Designing a minibinder against ribosomal-protein-alanine N-acetyltransferase

The target was the Rhodoblastus ribosomal-protein-alanine N-acetyltransferase: MKIPELLRRKPDFALPRILKVSDAPDCASLHATGFAHPWSASEFEALLADSACLSVGVDTKSGFAGYLMSRIAADEAEVLTIVVAPAFRMFGCAQRLLLDHLSRLAARRVQVVFLEVDAQNEAALALYRRNGFLEVGRRKAYYATAEGGRGDALVMRRNLT

The starting binder had 82 residues: MTVEEIIAERLKARKLVPVLILEDEYPDPDDGSLLVKAYAWAVPEDDPDSPPAARYTFVLRKDGDGFRLLKVYAIEGLRRAV

Structure prediction before any mutation:
Amino acid sequence: MKIPELLRRKPDFALPRILKVSDAPDCASLHATGFAHPWSASEFEALLADSACLSVGVDTKSGFAGYLMSRIAADEAEVLTIVVAPAFRMFGCAQRLLLDHLSRLAARRVQVVFLEVDAQNEAALALYRRNGFLEVGRRKAYYATAEGGRGDALVMRRNLT
Amino acid sequence: MTVEEIIAERLKARKLVPVLILEDEYPDPDDGSLLVKAYAWAVPEDDPDSPPAARYTFVLRKDGDGFRLLKVYAIEGLRRAV
């Protein structure tokens, strides 16, 4: 059944916020929705407590909608994970997280950001390209495919300066 | 030694093999000499099909026909985005 556009409401996303160690269970719950081998709550506790990690999340009135975490070394960052809860996908949550995160990285004098993404993930690739990420490498046979083989991983880079 | 040879030698000491290398060249802001910043994703020698566990950054200066390594640092514990 198709819901008319007038009846489809965007969630009331709050402004992105820096996550605290107490957010680890919510992060672990969201990670488990998208990955066969999800990270534990204690792994998220370690990331959230690590001063080299920058972690942001977005809430709605109905719950925790998504997060983005990166690790910083010198003037470089690596995106470690970005997850949006299934109920909040396709409403621009990932774009909101990424834009806010890149601004925070720039404020910390990060000059370049890297990430790795499944070459077959068209939605993620479109998101990253819209946000100035360019493909700079490819590693073959990294992701499992529906046909039982493996798909390539793309390495993407965004210069912030 | 080339940039790639220096990288491979330093990673071999850690029992690692580079699987992707990206290089940026830029002038040293102090004296204009050629610097290279190289990003190397590395896997264990004994498990080359594993996901990279670390990305290393090498900063080198051109020195005659070769390069001199100035510094190396890593982002370890790499995870995949989405």

All structures and outcomes described here were computed predictions, not measurements.

The first mutant changed the binder by T57→K and V82→Q. T57, on the third strand, had hydrogen-bonded to target E76, and the terminal V82 had rested against target I82. The pair was predicted to be severely damaging, and the starting design remained the template, the best design so far and the basis for the next mutant. No reliable binding arrangement emerged, so the contacts could not show which change was responsible.

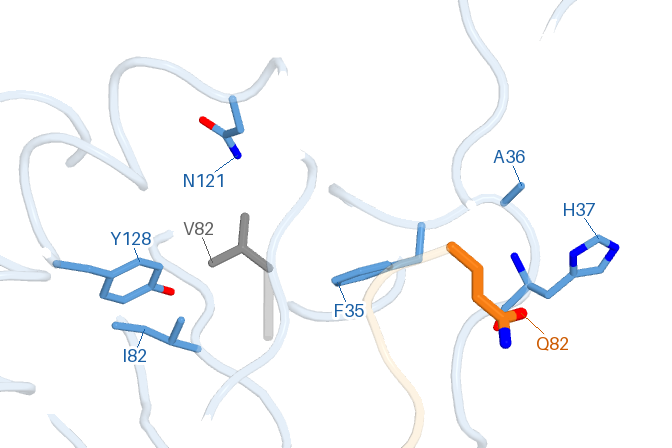
V82→Q is overlaid on the earlier pose, with the old side chain gray, the new one orange and target residues, including F35, H37 and I82, blue. In every panel, a dashed line is a polar contact in that particular model; only those that persist from model to model count as bonds in the text.

The second mutant combined P51→N, A81→E and V82→Y. Binder loop residue P51 had only grazed target R139 and Y142. In the binder's tail, A81 had made a backbone hydrogen bond with target E116, and V82 had touched target I82. The modelled interface improved, and this became the template. N51 hydrogen-bonded to target R139 and the backbone of Y142. E81 hydrogen-bonded to target H31 and T81 while lying against F35 and W39, and the backbone of binder Y82 paired with that of target A36 and H37. Both loop and tail seemed better anchored, although their contributions could not be separated.

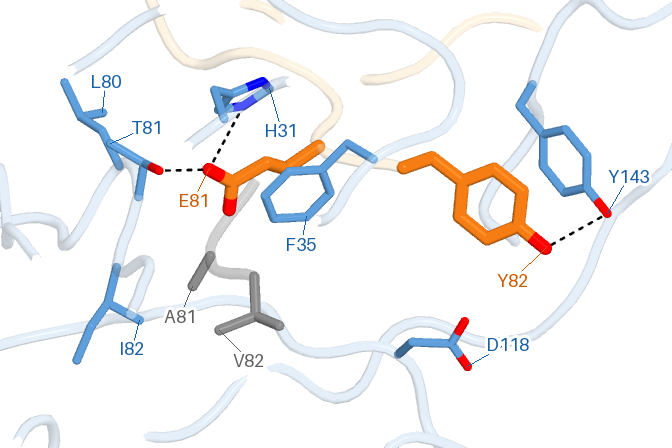
A81→E and V82→Y are shown with target H31, F35, T81 and Y143, the old binder overlaid on the new pose.

Next came L22→H and E76→K. On the binder's first strand, L22 had touched target V136, and on its fourth, E76 had formed a backbone hydrogen bond to target R71. This mutant came out ahead in the prediction, and both changes were carried forward. H22 kept the contact with target V136, reached F114 and hydrogen-bonded to R157, while binder K76 preserved the backbone bond. Histidine probably suited this partly polar patch because its ring can both pack and hydrogen-bond, though lysine may also have been favorable near the target's acidic residues.

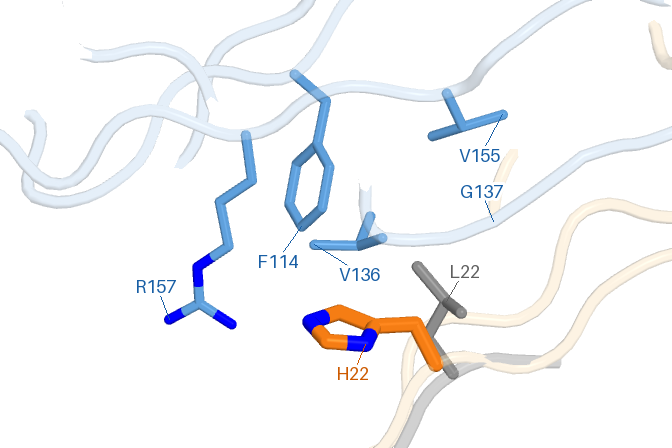
L22→H is shown with target F114, V136 and R157.

The fourth mutant carried L20→A and R55→K. Binder L20 had covered target G137 and V155, while R55 had formed salt bridges with target E76 and E78 and leaned on F114. These changes were expected to hurt greatly and were not kept. The binder could no longer be placed with confidence. Alanine may have left a packing gap, and lysine, despite its charge, lacks the broad, flat group with which arginine can span neighboring carboxylates.

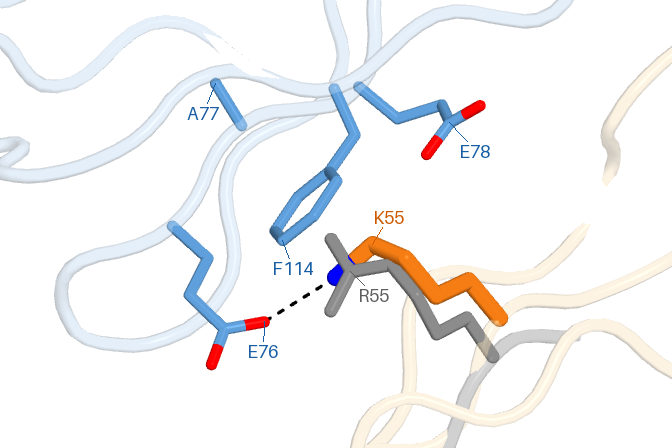
R55→K is shown with target E76, E78 and F114.

K37→H, I75→Q and E81→L were then tried together. Binder K37 had paired with target D75 and E76, and I75 had lain along the target's strands between R71 and E78. E81 had occupied the site formed by target H31, F35, W39 and T81. The mutant fell far behind in the prediction, leaving the template unchanged. It had no dependable bound structure, but each change plausibly removed something useful: a positive charge, a nonpolar surface or a hydrogen-bond acceptor.

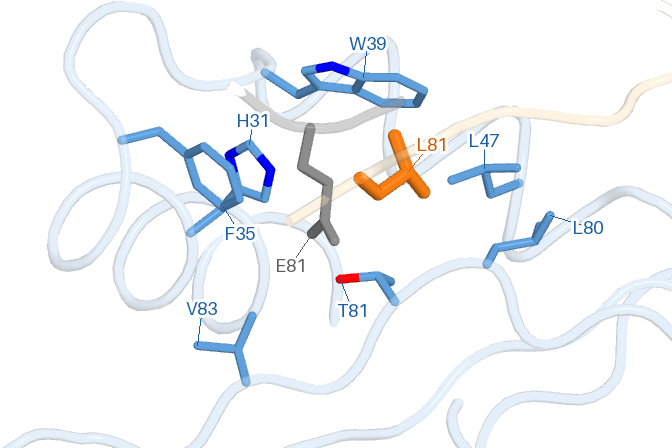
E81→L is shown among target H31, F35, W39 and T81.

The sixth mutant introduced R55→V, K76→G and Y82→L. Binder R55 had bridged target E76 and E78, and K76 had made the backbone bond to target R71. Y82, besides its backbone pairing, had rested on target H37 and Y143. The modelled interface deteriorated sharply, and the changes were dropped. With the binder's placement uncertain, any explanation was tentative: valine could not replace the salt bridges, and glycine may have loosened the fourth strand.

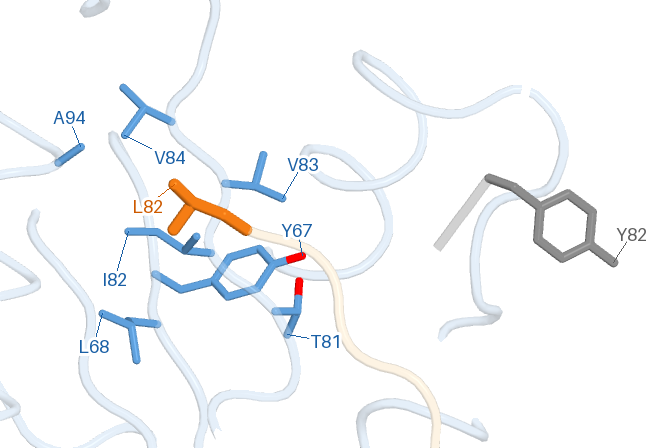
Y82→L is overlaid on the earlier pose, with target Y67, T81, I82 and V83 drawn.

Another mutant combined D49→Q, I75→N and G77→W. Binder I75 had packed broadly between target R71 and E78, whereas D49 had only brushed target R150, and G77 had skimmed target R71 and L80. The set was predicted to be damaging and was not adopted. N75 retained only target R71, W77 lay against target E78 and L80, and Q49 stayed peripheral. Binder H22 also lost target F114, and binder L78 lost target E78. The added tryptophan surface apparently did not make up for the packing lost elsewhere.

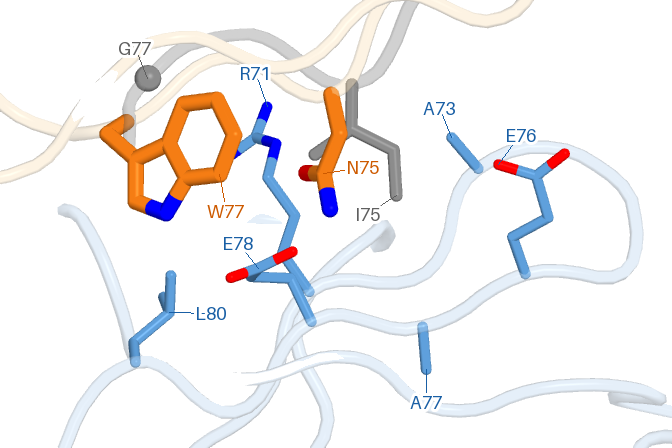
I75→N and G77→W are shown with target R71, A73, E78 and L80.

The eighth mutant made the changes L20→Y, H22→I and G77→I. Binder L20 had touched target G137 and V155, H22 had engaged target F114, V136 and R157, and G77 had made little contact. It came out far behind in the prediction, so the template stood. Y20 hydrogen-bonded to the target backbone at V136 and G137 but lost V155. I22 kept only target V136, and I77 hardly engaged. The new hydrogen bonds seemed a poor exchange for the first strand's earlier fit, although the tail's contacts also rearranged.

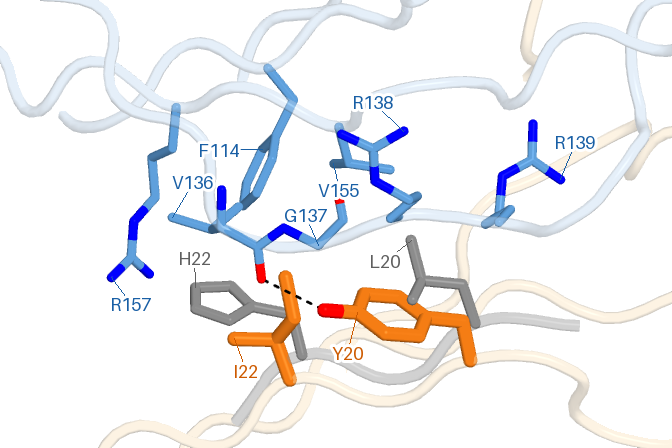
L20→Y and H22→I are shown with target F114, V136, G137, V155 and R157.

Y39→F, Y73→L and I75→A followed. All three binder residues had touched target E76, Y73 with a hydrogen bond. Y39 had also met target F114, and I75 had reached target R71 and A73. The combination was expected to hurt badly and was discarded. No trustworthy complex was obtained. Trimming several side chains around the same target residue may have removed too much complementary surface.

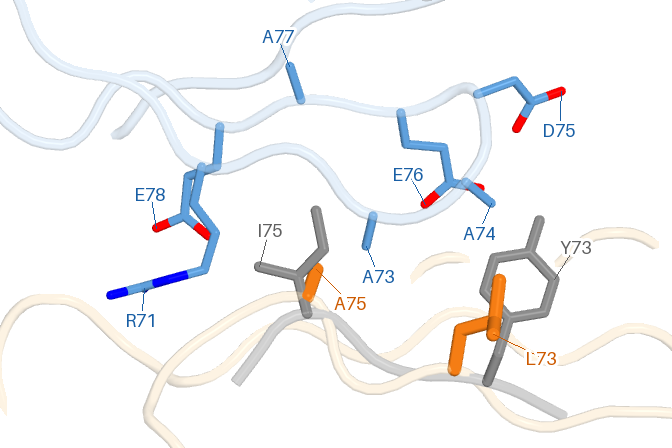
I75→A and Y73→L are shown with target R71, A73, A74 and E76.

The tenth mutant joined L20→V to two reversions, H22→L and E81→A. Binder L20 had rested on target G137 and V155, H22 had hydrogen-bonded to target R157, and E81 had done so to target H31 and T81. The modelled interface deteriorated greatly, and the template was retained. V20 packed against target R139 and V155, L22 against target F114 and V136, and A81 returned to its backbone bond with target E116. The side-chain hydrogen bonds at binder positions 22 and 81 were gone, as were those of N51, suggesting that nonpolar contact could not replace them.

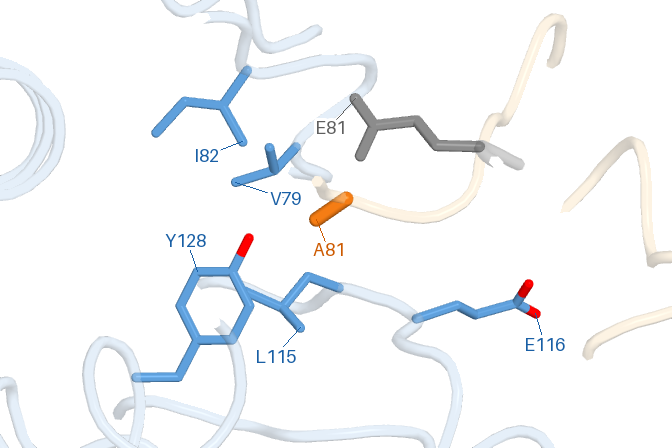
E81→A is shown with target V79, I82 and E116, the old binder overlaid on the new pose.

The next pair was N51→P and Y82→N. Binder N51 had hydrogen-bonded to target R139 and Y142, and Y82 had engaged target A36, H37 and Y143. This was predicted to be highly damaging, and neither change was kept. P51 merely grazed target Y142, and N82 held only target Y143. Binder E81, though unchanged, lost its packing against target H31 and W39. Its fit therefore seemed to depend on support from the neighboring tyrosine, the loop, or both.

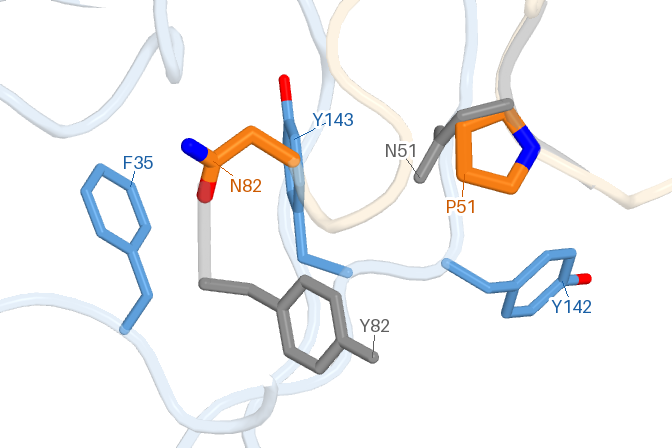
Y82→N and N51→P are shown with target F35, Y142 and Y143, the old binder overlaid on the new pose.

The twelfth mutant carried K37→R, L78→V and E81→K. Binder K37 had formed salt bridges with target D75 and E76, L78 had touched target E78, and E81 had bonded to target H31 and T81. The prediction put it far behind the template, which stayed in place. R37 paired only with target E76, V78 moved onto target W39 and L80, and K81 made only glancing contacts. Lysine cannot accept hydrogen bonds as glutamate does, which probably contributed to the loss.

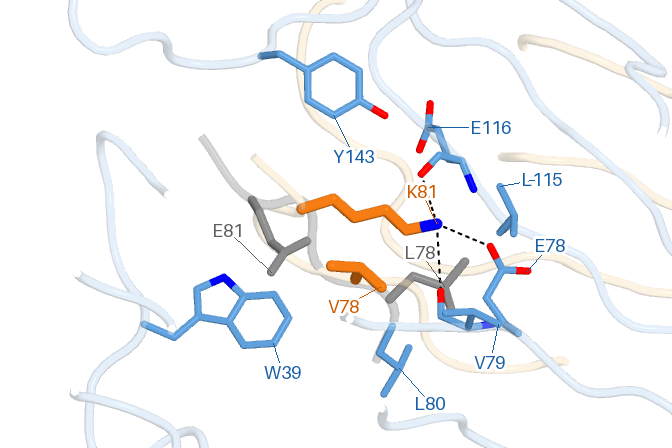
E81→K and L78→V are shown with target W39, E78, L80 and E116.

K37→A and R79→Y came next. Binder K37 had paired with target D75 and E76, while R79 had lain against target W39 and formed a salt bridge with E43. The changes were expected to hurt severely and were set aside. The binder adopted a different pose, with A37 faintly touching target A107 and Y79 near target I3. Removing positive charges from separate parts of the interface may have cost the binder its orientation.

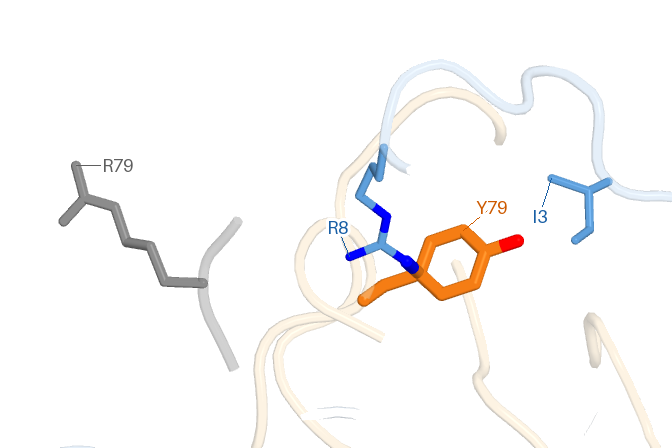
R79→Y is shown with target I3 and R8, the old binder overlaid on the new pose.

The fourteenth mutant combined A74→L, I75→D and R79→W. Binder A74 had scarcely reached target A73, I75 had packed beside target E76 and E78, and R79 had engaged target W39 and E43. The modelled interface deteriorated drastically, and the template was unchanged. No convincing pose remained. Aspartate was plausibly repelled by the target's glutamates, while tryptophan could not supply the charge that had paired with target E43.

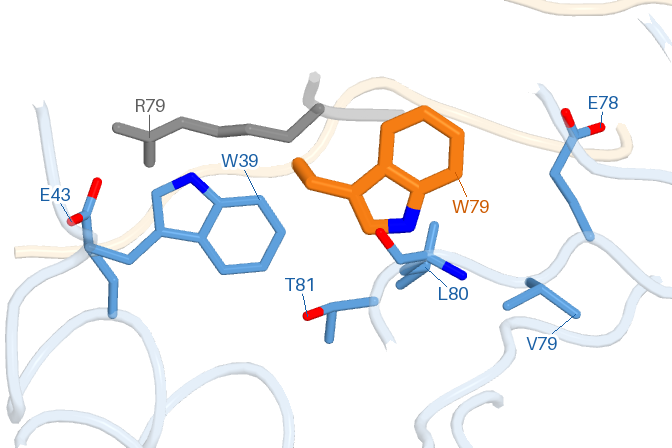
R79→W is overlaid on the earlier pose, with target W39, E43 and L80 drawn.

N51→P, E81→A and Y82→P were then made together. These binder residues had hydrogen-bonded, respectively, to target R139 and Y142, to H31 and T81, and to A36 and H37. The mutant came out far behind in the prediction and was dropped. P51 rested on target Y142 and P82 on target F35, while A81 made little contact. Proline has no backbone NH and alanine no polar side chain, so lost hydrogen bonding was a likely cause.

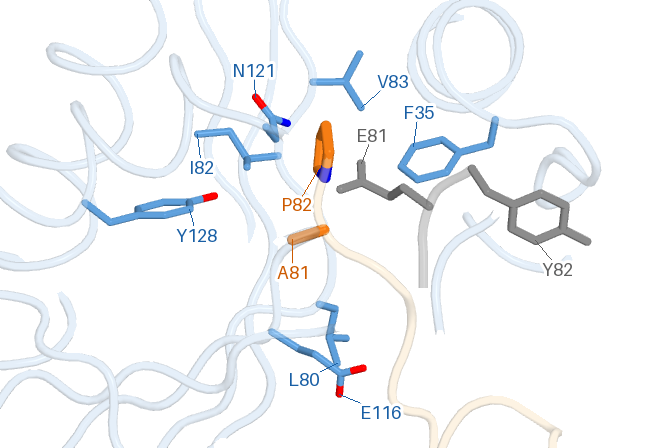
Y82→P and E81→A are shown with target F35, L80 and E116, the old binder overlaid on the new pose.

The sixteenth mutant introduced E4→D, Y73→N and R79→K. E4, in the binder's first helix, had no stable target contact. Y73 had touched target A74 and hydrogen-bonded to E76, and binder R79 had engaged target W39 and E43. The set was predicted to be advantageous and became the template. K79 preserved the arginine's interactions and added packing against target E43, while neither D4 nor N73 held a steady contact. Binder K37 lost its salt bridge to target D75, and I75 lost contact with target E78. Lysine may have fitted its site better, but the contacts did not fully explain the gain.

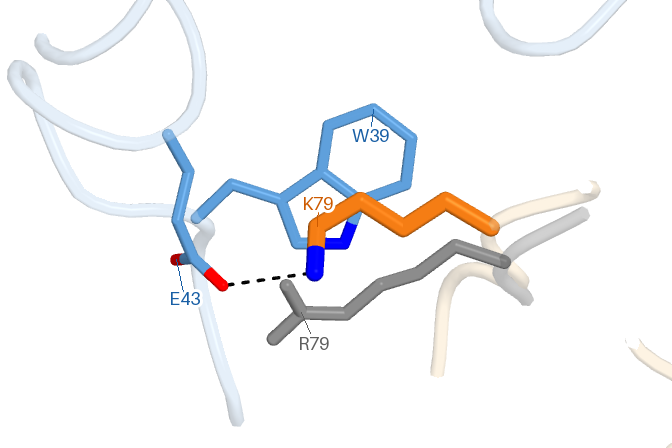
R79→K is shown with target W39 and E43.

The next mutant carried N51→V, P52→R and E81→R. Binder N51 had bonded to target R139 and Y142, P52 had leaned on target R139, and E81 had filled the site at target H31 and T81. The changes were predicted to be very damaging and were not retained. The pose shifted, leaving V51 with a backbone bond to target R139 and both new arginines with only marginal contacts. Binder K37 regained salt bridges, but R55 lost its bridge to target E78. As with lysine earlier, a positive side chain seemed ill suited to binder position 81.

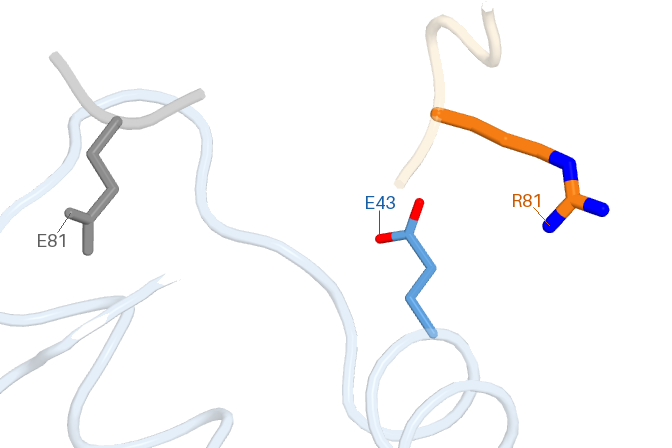
E81→R is shown with target E43, the old binder overlaid on the new pose.

The eighteenth mutant paired Y39→F with R55→K. Binder Y39 had packed against target E76 and F114, and R55 had bridged target E76 and E78 while also touching F114. It fell far behind in the prediction, and the template stood. Although both changes were conservative, no reliable bound arrangement remained. The tyrosine hydroxyl, the arginine's shape or both probably mattered, but neither change was tested alone.

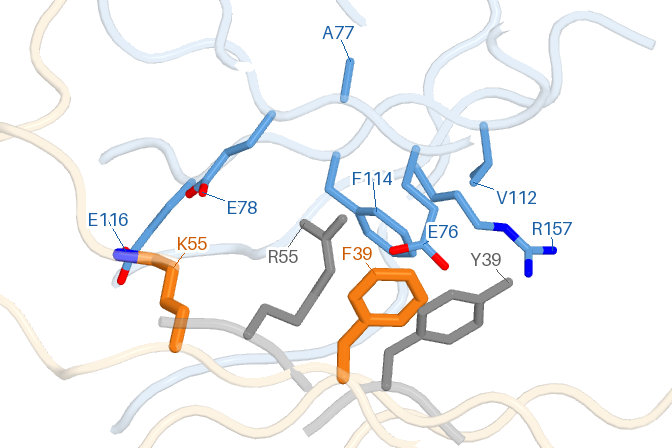
Y39→F and R55→K are shown with target E76, E78 and F114.

The best design overall was the sixteenth mutant, which came out far ahead of the start in the prediction and had a confidently modelled interface. It carried E4→D, L22→H, P51→N, Y73→N, E76→K, R79→K, A81→E and V82→Y.

Its sequence was: MTVDEIIAERLKARKLVPVLIHEDEYPDPDDGSLLVKAYAWAVPEDDPDSNPAARYTFVLRKDGDGFRLLKVNAIKGLKREY

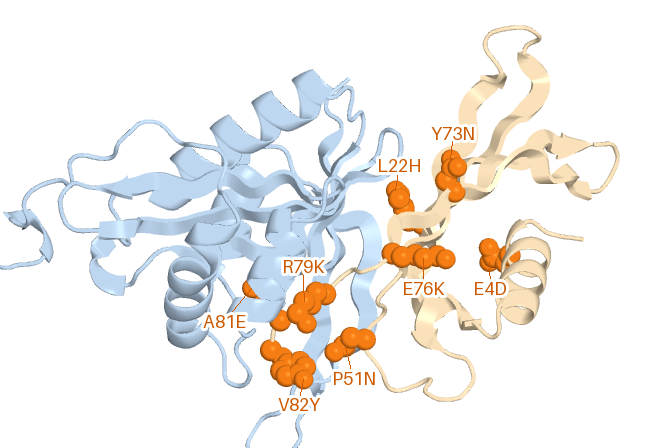
The whole final complex is shown with the target pale blue, the binder pale orange and the side chains that differ from the start as orange spheres.

The predictions favored a binder that held this target with its sheet, a loop and its tail, although the grouped changes left each residue's share uncertain. On the sheet, they favored arginine at 55 against target E76 and E78, supported by T57, and the aromatic Y39 and W41 against target F114. They also favored leucine at 20 over target V155, histidine at 22 beside target R157, and the nonpolar isoleucine at 75 along target R71 and A73. Binder Y73 could be given up in at least one combination.

In the binder's loop and tail, the predictions favored a hydrogen-bonding asparagine at 51 for target R139 and Y142, a positive side chain at 79 for target E43, glutamate at 81 for target H31 and T81, and tyrosine at 82 against target H37 and Y143. They disfavored combinations that replaced binder R55, even with lysine, made position 75 small or polar, put an aromatic ring at 79, or placed a nonpolar or positive side chain at 81.